# Reading an antibody interface with NmtR

The antibody fragment in this tutorial covers a patch of helices, loops and strands on NmtR, a bacterial HTH-type transcriptional regulator. Acidic side chains lie among hydrophobic ones on this surface.

Target sequence: MQRPQDSELRVFHAQICQALADPTRILLLYHLADGPQTVGSLAESLGISQPTVSRHLKMLREQGMVMATRHGAAIECRLLDDRPIQALDILREVMHDNLTRRAGLVNALTDNSDIDAV

Starting Fv: VH: QVQLQQSGPRLVRPSQTLSLTCAISGDSINRKWARQSWIRQSPSRGLEWLGRTNNRFLEGNDYAVSVKSRITVNPDTSRNQFTLQLNSVTPEDTALYYCARTSRRGGHFGYRAFDYWGQGTLVTVSS VL: QSALTQPASVSGSPGQSITISCTGTSSDDVNLDYFNWYQQHPDKAPKVLLYEVSKRHSGVSSRFSGSKSGNTASLTISGLQAEDQADYHCSSYDDHARAVFGGGTKLTVL

Predicted complex (target, then binder):
């Protein structure tokens, strides 16, 4: 893939990045990785209102990440694309590595201080 | 070809913790969208799903309501294994225990059947 | 408290067709698009026959077929054979992505 142009980055930021820039929407994607679930059950699992879940799912649906279908009185949602989860998994690995490196630095500084104090 | 091999004790005393291990060969426990579960079977209850590992989820719907206060299902990625721990067992936990796995193929995001099963471990809970 | 109800037993003679039902106790508690069927011979682990109501797992004979009507899934075995004598389990998922199983059906081949 070639280097992105400025106009492409603005679209990517405004659409894809904004859709993923919310912990509730990230949790919804991870729940749907287990299989199709209703708005009601997602709301219960996350401890938030159904209208709030519906708003977040609409944002994901507009970016082609999920779909919704009516099943009787309920609305069922399912994943359409797992690449956002794959990307999030990679970014979570980066975050974990950064936290591990910072914890190692604190331990090294703490260990040196403990050695000096003893 | 994927195989699941179970190990663990066959006799556990009441109030103790039941611990079983399932080793996976022929594939990684971390294959994306694959899920590993524990399922038990007794004459009175038939097959009963207990819970699953979710290497990417924190919590939520991973345990059956009936056991969620007593159960832990953990992956051990370094050994390509996963475990069941069921605390505070009673004779009603006597059952044939299976590990099992669902697989997801690319492009399909619906529910899958358990297409791989361990050999089963009969666990008796008695004094 | 299974959300899926199966008959405890069914029987048939060799060459006949038999049907095993699996009914959701509430249509809101069980996903009607993802009924699965397992065959279990004595002292063996279950093995998958059908998934997604009617799709056959690799290597499963076309004598096994599945359908649904409303909240009831059906497994049909045509041309019944002695080796079909086994326990049959239906399963699906609840609305929280938890697996659920029916009580099982013992098939006797007469």
């Amino acid at each position: 893939m070639q280097r992105p142009q400025d106009s492409e980055l603005r679209v990517f930021h405004a659409q894809i990045c904004q859709a993923l820039a919310d912990p509730t929407r990230i949790l919804l994607l991870y729940h749907l990785a287990d299989g199709p679930q209703t708005v009601g059950s997602l709301a219960e699992s996350l401890g938030i209102s159904q209208p709030t879940v519906s708003r977040h799912l609409k944002m994901l649906r507009e970016q082609g990440m999920v779909m919704a279908t009516r099943h009787g009185a309920a609305i069922e949602c399912r994943l359409l694309d797992d690449r956002p989860i794959q990307a999030l998994d990679i970014l979570r690995e980066v975050m974990h590595d950064n936290l591990t490196r910072r914890a190692g630095l604190v331990n090294a500084l703490t260990d040196n201080s403990d050695i000096d104090a003893v | 070809q994927v195989q699941l091999q179970q190990s663990g004790p066959r006799l556990v005393r009441p109030s103790q913790t039941l611990s079983l291990t399932c080793a996976i060969s022929g594939d990684s426990i971390n294959r994306k969208w694959a899920r590993q579960s524990w399922i038990r079977q007794s004459p009175s209850r038939g097959l009963e799903w207990l819970g699953r590992t979710n290497n990417r989820f924190l919590e939520g719907n991973d345990y059956a309501v009936s056991v969620k206060s007593r159960i832990t299902v953990n992956p051990d990625t370094s050994r390509n294994q996963f475990t069941l721990q069921l605390n505070s067992v009673t004779p009603e936990d006597t059952a044939l225990y299976y590990c099992a796995r669902t697989s997801r193929r690319g492009g399909h995001f619906g529910y899958r059947a358990f297409d791989y099963w361990g050999q089963g471990t009969l666990v008796t809970v008695s004094s | 408290q299974s959300a899926l109800t199966q008959p405890a037993s069914v029987s048939g003679s060799p060459g006949q067709s038999i049907t095993i039902s699996c009914t959701g106790t509430s249509s809101d508690d069980v996903n009607l698009d993802y009924f699965n069927w397992y065959q279990q011979h004595p002292d063996k682990a279950p093995k998958v026959l059908l998934y997604e109501v009617s799709k056959r797992h690799s290597g499963v004979s076309s004598r096994f077929s599945g359908s649904k009507s409303g909240n009831t899934a059906s497994l049909t075995i045509s041309g019944l054979q002695a080796e079909d004598q086994a326990d049959y389990h239906c399963s699906s998922y609840d609305d929280h992505a938890r697996a659920v199983f029916g009580g099982g059906t013992k098939l006797t081949v007469l």

The prefixes H: and L: mark the antibody's heavy and light chains, each numbered sequentially, and unprefixed residues belong to NmtR. All structures and effects on binding are computed, not measured. Each variant is built from the incumbent, the best design so far, and compared with it.

## Variant 1

Rank H:tryptophan 33 to tyrosine, H:asparagine 55 to phenylalanine and H:phenylalanine 109 to valine, together, against the starting design: which is predicted to bind more strongly?

Result: The starting design, which stays the incumbent.

In CDR-H1, H:Trp33 rests against Ala33, Asp82 and Ile85 and hydrogen-bonds to Asp82. Tyrosine keeps Ile85 but otherwise shifts to Gln86. H:Phe55 meets Tyr30 while H:Arg56 and H:Phe57 lose it, and H:Val109 gives up Leu80. The new packing may simply displace useful contacts, though no single substitution can be blamed.

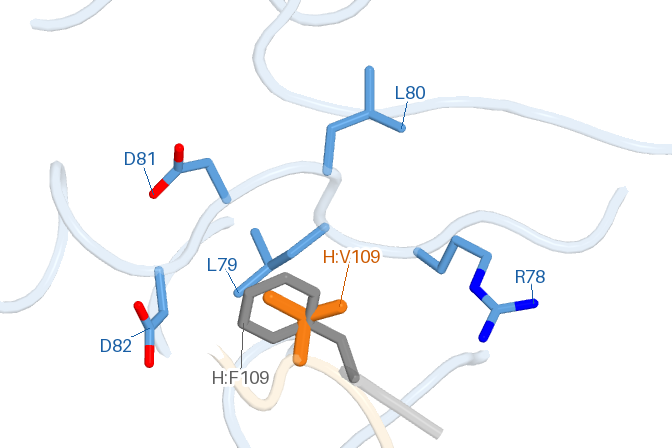
H:phenylalanine 109 to valine, with the old side chain gray, the new one orange and target residues Arg78 to Asp82 blue. Only one of the repeated predictions is pictured each time, with dashes for its possible hydrogen bonds; the text follows the consensus of the predictions, so the two can differ.

## Variant 2

Is predicted binding preserved, improved or reduced following H:tryptophan 33 to histidine and H:arginine 35 to lysine?

Result: Greatly reduced.

The variant cannot be placed reliably, so only the old contacts offer clues. Histidine has less surface than tryptophan to cover Ala33 and Ile85. H:Arg35 forms a salt bridge with Asp34, and lysine keeps the charge but lacks the forked guanidinium group that may suit this carboxylate.

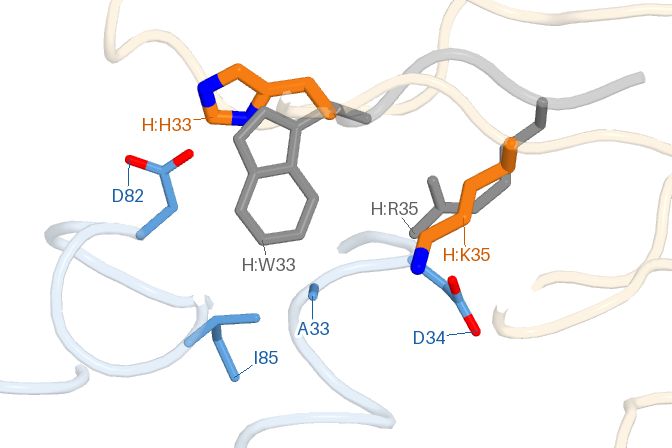
H:tryptophan 33 to histidine and H:arginine 35 to lysine, near Ala33, Asp34, Asp82 and Ile85.

## Variant 3

Any predicted binding penalty from H:arginine 56 to histidine and L:histidine 96 to arginine?

Result: Yes, a large one.

In the incumbent, H:Arg56 lies against Tyr30 and pairs with Asp89, while L:His96 in CDR-L3 touches Ser41 and hydrogen-bonds to Glu44. Arginine beside a glutamate sounds attractive, yet no dependable binding arrangement emerges. Its length, or the removal of charge at H:56, could be responsible.

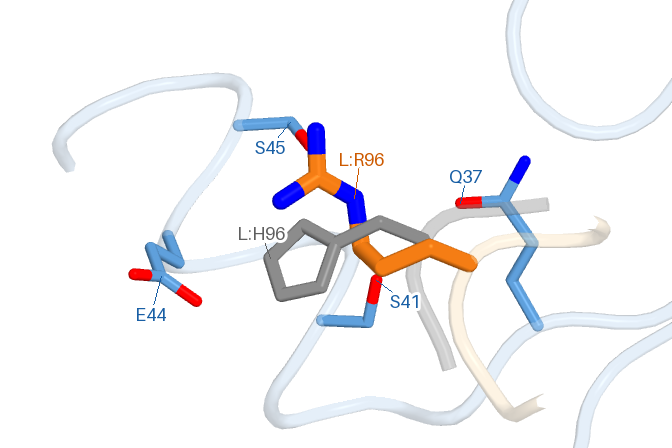
L:histidine 96 to arginine, near Gln37, Ser41, Glu44 and Ser45.

## Variant 4

Rank H:asparagine 54 to lysine plus H:glycine 60 to phenylalanine against the incumbent: which has stronger predicted binding?

Result: The variant appears stronger, and both substitutions carry forward.

Neither CDR-H2 position holds a steady contact beforehand. H:Lys54 still has none, but H:Phe60 lays its ring against Tyr30 and His31. Nearby, H:Arg56 and H:Phe57 leave Tyr30, H:Phe57 meets Asp89, H:Leu58 reaches Ala33, and H:Glu59 forms a salt bridge with Arg92. Added aromatic packing is a plausible explanation, although the lysine may contribute indirectly.

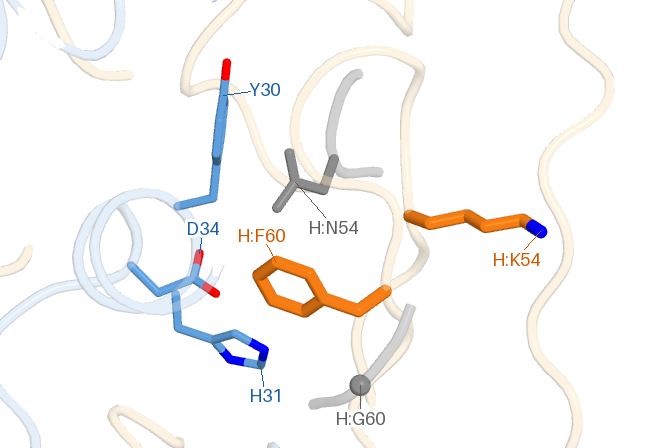
H:glycine 60 to phenylalanine and H:asparagine 54 to lysine, with Tyr30, His31 and Asp34.

## Variant 5

Is modelled binding preserved, improved or reduced following H:tryptophan 33 to leucine, H:arginine 104 to tryptophan and H:phenylalanine 109 to tyrosine?

Result: Sharply reduced.

H:Leu33 only grazes Ala33 and Ile85, where tryptophan packs. H:Phe109 in CDR-H3 covers Leu79 through Asp82, but tyrosine retains just Leu80. H:Trp104 replaces an arginine with no stable contact in this incumbent and merely brushes Asp82. The H:Lys32 salt bridge to Asp89 also disappears. Thinner packing across this region probably contributes to the loss.

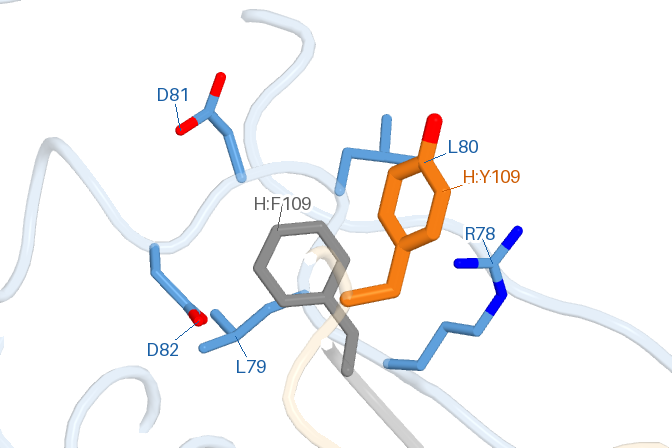
H:phenylalanine 109 to tyrosine, beside Arg78 to Asp82.

## Variant 6

Any computed binding penalty from L:histidine 96 to lysine and L:alanine 97 to glycine?

Result: Yes, a severe one.

The variant's position on NmtR is uncertain. L:Ala97 normally nestles against Asp34, Gly35 and Gln37, and glycine removes its methyl group while loosening the backbone. A flexible lysine may also be a poor substitute for the histidine ring beside Ser41 and Glu44.

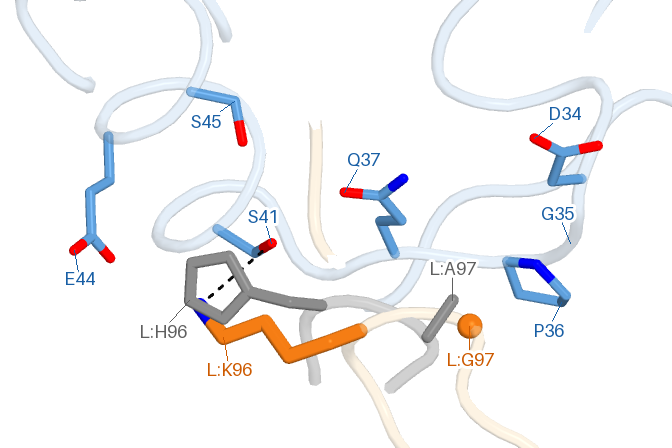
L:histidine 96 to lysine and L:alanine 97 to glycine, near Asp34 to Gln37, Ser41 and Glu44.

## Variant 7

Rank H:arginine 35 to histidine plus H:glycine 107 to lysine against the incumbent: which is expected to bind more strongly?

Result: The incumbent, by far.

Histidine is shorter than arginine and mostly neutral, so it is unlikely to preserve the Asp34 salt bridge. H:Gly107 hydrogen-bonds to Asp82 through its backbone, perhaps in a shape that lysine disfavors. No trustworthy model of this complex is available to check either idea.

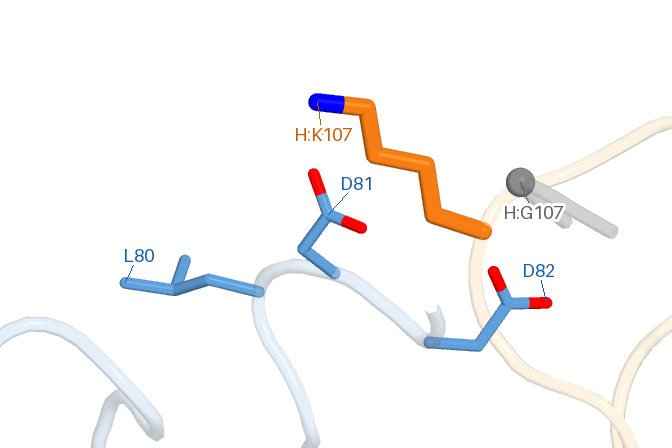
H:glycine 107 to lysine, near Leu80, Asp81 and Asp82.

## Variant 8

Is predicted binding preserved, improved or reduced following H:tryptophan 33 to isoleucine and H:arginine 52 to alanine?

Result: Much reduced.

H:Arg52 joins H:Arg35 in pairing with Asp34, which alanine cannot do. Isoleucine is hydrophobic but lacks the broad ring that spans Ala33, Asp82 and Ile85. Either loss might explain why the antibody finds no convincing placement.

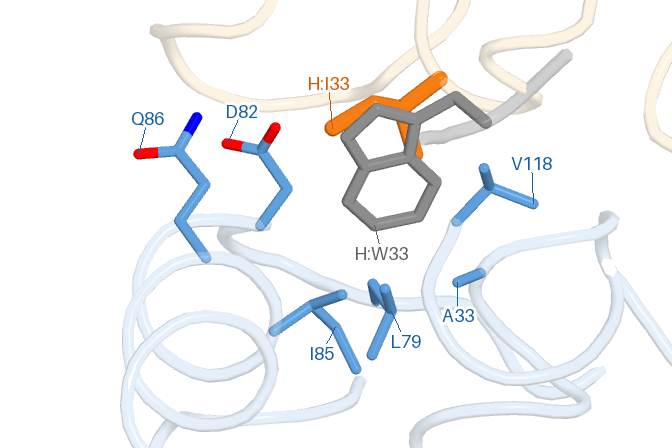
H:tryptophan 33 to isoleucine, with Ala33, Leu79, Asp82, Ile85 and Gln86.

## Variant 9

Any predicted binding penalty from L:asparagine 31 to arginine and L:histidine 96 to glutamine?

Result: Yes, a heavy one.

Both original residues hydrogen-bond to glutamates, L:Asn31 to Glu76 and L:His96 to Glu44. Their replacements can also donate hydrogen bonds, yet the binding geometry becomes uncertain. Reach and shape may matter as much as having a donor.

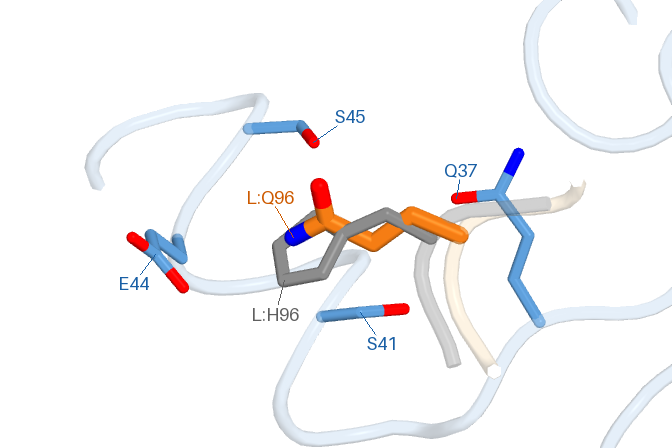
L:histidine 96 to glutamine, near Gln37, Ser41, Glu44 and Ser45.

## Variant 10

Rank H:phenylalanine 109 to valine, L:serine 27 to glycine and L:aspartate 95 to asparagine, together, against the incumbent: which has stronger modelled binding?

Result: The variant, which becomes the incumbent with all three substitutions.

H:Val109 covers Leu79 through Asp82, as phenylalanine does. L:Asn95 keeps the backbone hydrogen bonds to Thr38 and Ser41 but stops packing against Ser41, which gains a hydrogen bond with L:His96. Position L:27 has no steady contact either way.

Shedding a negative charge may help on this acidic surface, but the credit cannot be divided. The same valine appears in unsuccessful variant 1, so a losing combination need not condemn each member.

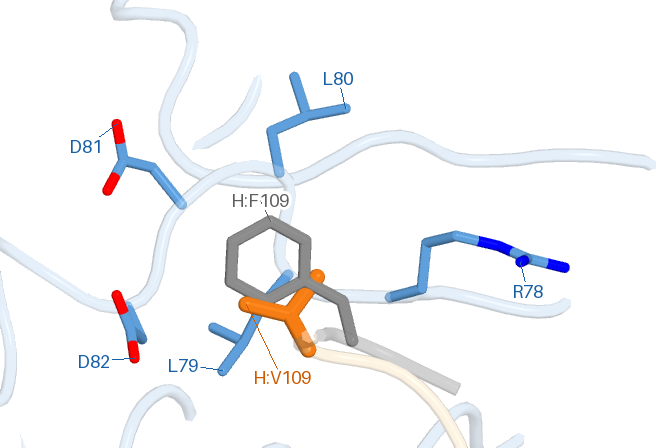
H:phenylalanine 109 to valine, alongside Arg78 to Asp82.

## Variant 11

Is computed binding preserved, improved or reduced following H:arginine 56 to isoleucine and H:histidine 108 to lysine?

Result: Greatly reduced.

Direct contacts explain little. H:Arg56 now only skims Arg92 and Glu93, isoleucine skims Arg92, and neither residue at H:108 engages NmtR steadily. The harm may be indirect: although H:Phe57 gains Arg92, H:Glu59 loses its salt bridge there, H:Leu58 leaves Ala33, and H:Val109 leaves Asp81.

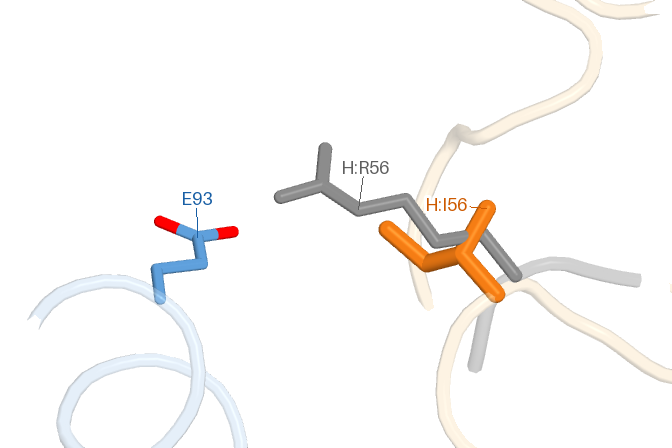
H:arginine 56 to isoleucine, with Glu93.

## Variant 12

Any modelled binding penalty from H:arginine 104 to serine, H:glycine 107 to proline and L:tyrosine 34 to leucine?

Result: Yes, a large one.

In this incumbent, H:Arg104 forms a salt bridge with Asp82, H:Gly107 lightly touches that aspartate, and L:Tyr34 hydrogen-bonds to Arg78. Serine removes the charge, proline constrains the loop, and leucine lacks the hydroxyl. Any of these could matter, but the variant's contacts cannot be assigned reliably.

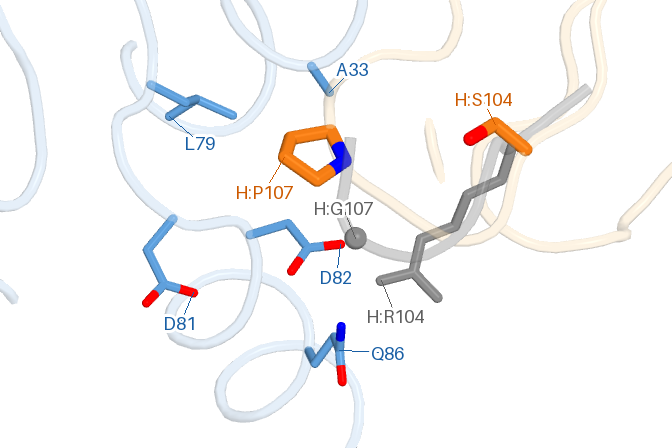
H:glycine 107 to proline and H:arginine 104 to serine, overlaid on the incumbent's pose near Ala33, Asp81, Asp82 and Gln86.

## Variant 13

Rank L:aspartate 94 to asparagine plus L:alanine 97 to asparagine against the incumbent: which is predicted to bind more strongly?

Result: The incumbent, by a wide margin.

L:Asp94 has only glancing contact with Pro36, whereas L:Ala97 sits against Asp34, Gly35 and Gln37, where asparagine may be too bulky. The variant has no well-defined placement. Neutralizing an aspartate in CDR-L3 evidently does not guarantee a gain.

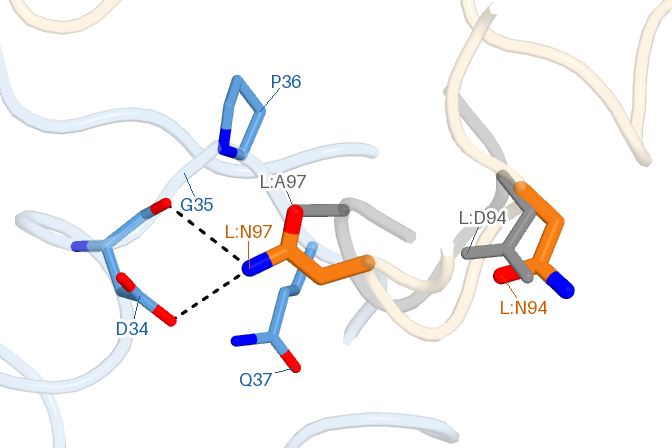
L:alanine 97 to asparagine and L:aspartate 94 to asparagine, beside Asp34 to Gln37.

## Variant 14

Is predicted binding preserved, improved or reduced following H:lysine 32 to isoleucine, L:aspartate 33 to glutamine and L:tyrosine 34 to aspartate?

Result: Reduced.

H:Ile32 adds packing against Tyr30 and Ile85 but sacrifices the Asp89 salt bridge. L:Gln33 keeps the hydrogen bond to His71 and adds packing there, while L:Asp34 loses tyrosine's bond to Arg78. Elsewhere, H:Glu59 parts from Arg92 and H:Phe60 from Tyr30. The new contacts apparently fail to repay these losses.

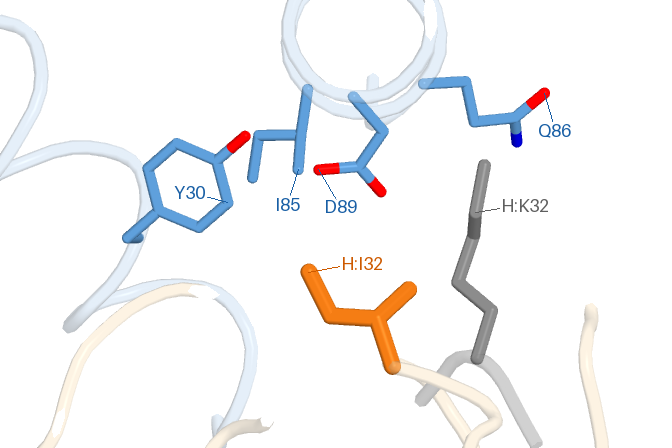
H:lysine 32 to isoleucine, near Tyr30, Ile85, Gln86 and Asp89.

## Variant 15

Any expected binding penalty from H:phenylalanine 60 to leucine and H:tyrosine 111 to arginine?

Result: Yes, a steep one.

Both substitutions remove aromatic rings. H:Phe60 lies against Tyr30 and His31, while H:Tyr111 covers Gly35 and Pro36 and hydrogen-bonds to the Pro36 backbone. Flat rings may fit these surfaces best, though the new complex is too uncertain to show what the replacements do.

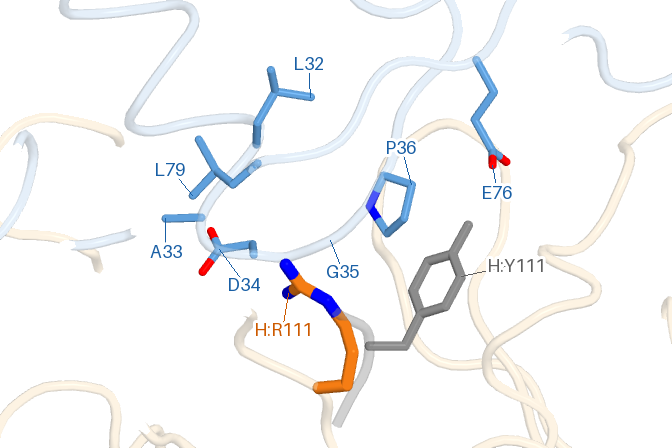
H:tyrosine 111 to arginine, near Gly35, Pro36, Glu76 and Leu79.

## Variant 16

Rank H:arginine 35 to lysine, H:phenylalanine 57 to glutamine and H:glutamate 59 to tyrosine, together, against the incumbent: which has stronger computed binding?

Result: The incumbent is far ahead.

The substitutions alter a partner of Asp34, remove the ring resting on Asp89 and erase the charge that pairs with Arg92. No credible docking results. Lysine at H:35 also features in variant 2, which suggests a preference for arginine without isolating it.

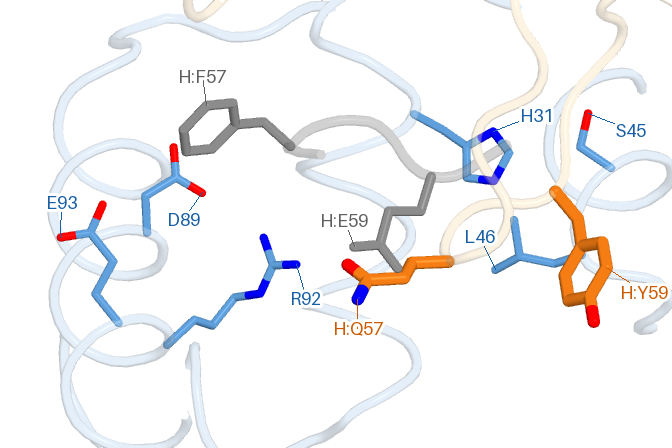
H:phenylalanine 57 to glutamine and H:glutamate 59 to tyrosine, overlaid on the incumbent's pose with His31, Asp89, Arg92 and Glu93.

## Variant 17

Is modelled binding preserved, improved or reduced following H:glutamate 59 to threonine, H:glycine 110 to glutamate and L:alanine 97 to tyrosine?

Result: Greatly reduced.

Threonine cannot keep the Arg92 salt bridge. H:Gly110 brushes Gly35 and Pro36, and L:Ala97 fits against the same loop, so larger side chains could crowd it. This remains an inference, because the variant's orientation is unresolved.

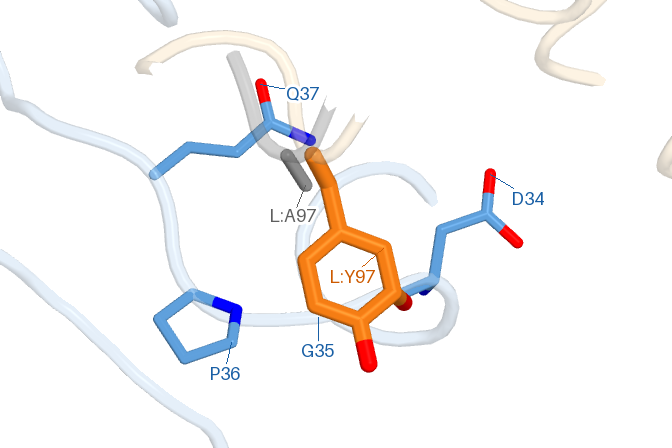
L:alanine 97 to tyrosine, beside Asp34 to Gln37.

## The resulting design

Variant 10 is the overall best. It combines H:Lys54 and H:Phe60, inherited from variant 4, with H:Val109, L:Gly27 and L:Asn95. Its predicted binding is far better than the starting design's, and its interface is modelled with moderate confidence.

Final Fv: VH: QVQLQQSGPRLVRPSQTLSLTCAISGDSINRKWARQSWIRQSPSRGLEWLGRTKNRFLEFNDYAVSVKSRITVNPDTSRNQFTLQLNSVTPEDTALYYCARTSRRGGHVGYRAFDYWGQGTLVTVSS VL: QSALTQPASVSGSPGQSITISCTGTSGDDVNLDYFNWYQQHPDKAPKVLLYEVSKRHSGVSSRFSGSKSGNTASLTISGLQAEDQADYHCSSYDNHARAVFGGGTKLTVL

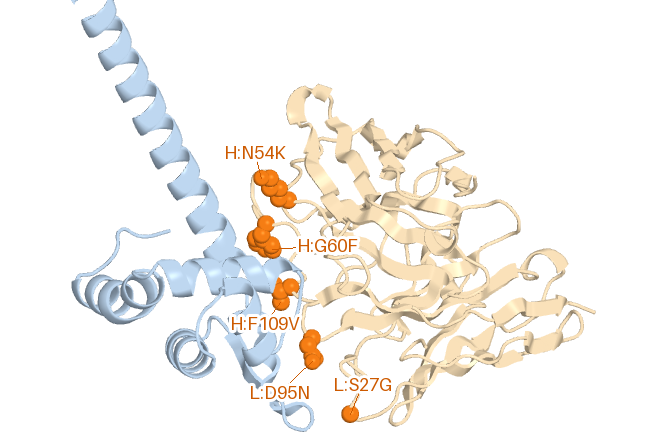
The whole final complex, with NmtR pale blue, the antibody pale orange and side chains that differ from the start as orange spheres.

## What NmtR wants from a binder

Every variant combines substitutions, so preferences at single positions are inferred. The predictions favor well-placed complementary charges: H:Arg35 and H:Arg52 at Asp34, H:Lys32 at Asp89, H:Arg104 at Asp82, and H:Glu59 at Arg92.

They also favor aromatic rings, with H:Trp33 against Ala33 and Ile85, H:Phe60 against Tyr30 and His31, and H:Tyr111 over Gly35 and Pro36. At H:109, a smaller hydrophobic valine can suffice. In the light chain, they favor a compact alanine at L:97, backbone hydrogen bonds from L:95, and polar contacts through L:Asn31, L:Tyr34 and L:His96.

The predictions discourage shrinking H:Trp33, replacing the arginines at Asp34, crowding the Gly35 to Gln37 loop, and trading salt bridges for extra packing. Nor do they reward adding positive charge wherever the target looks acidic: a side chain seems to need suitable reach and shape as well.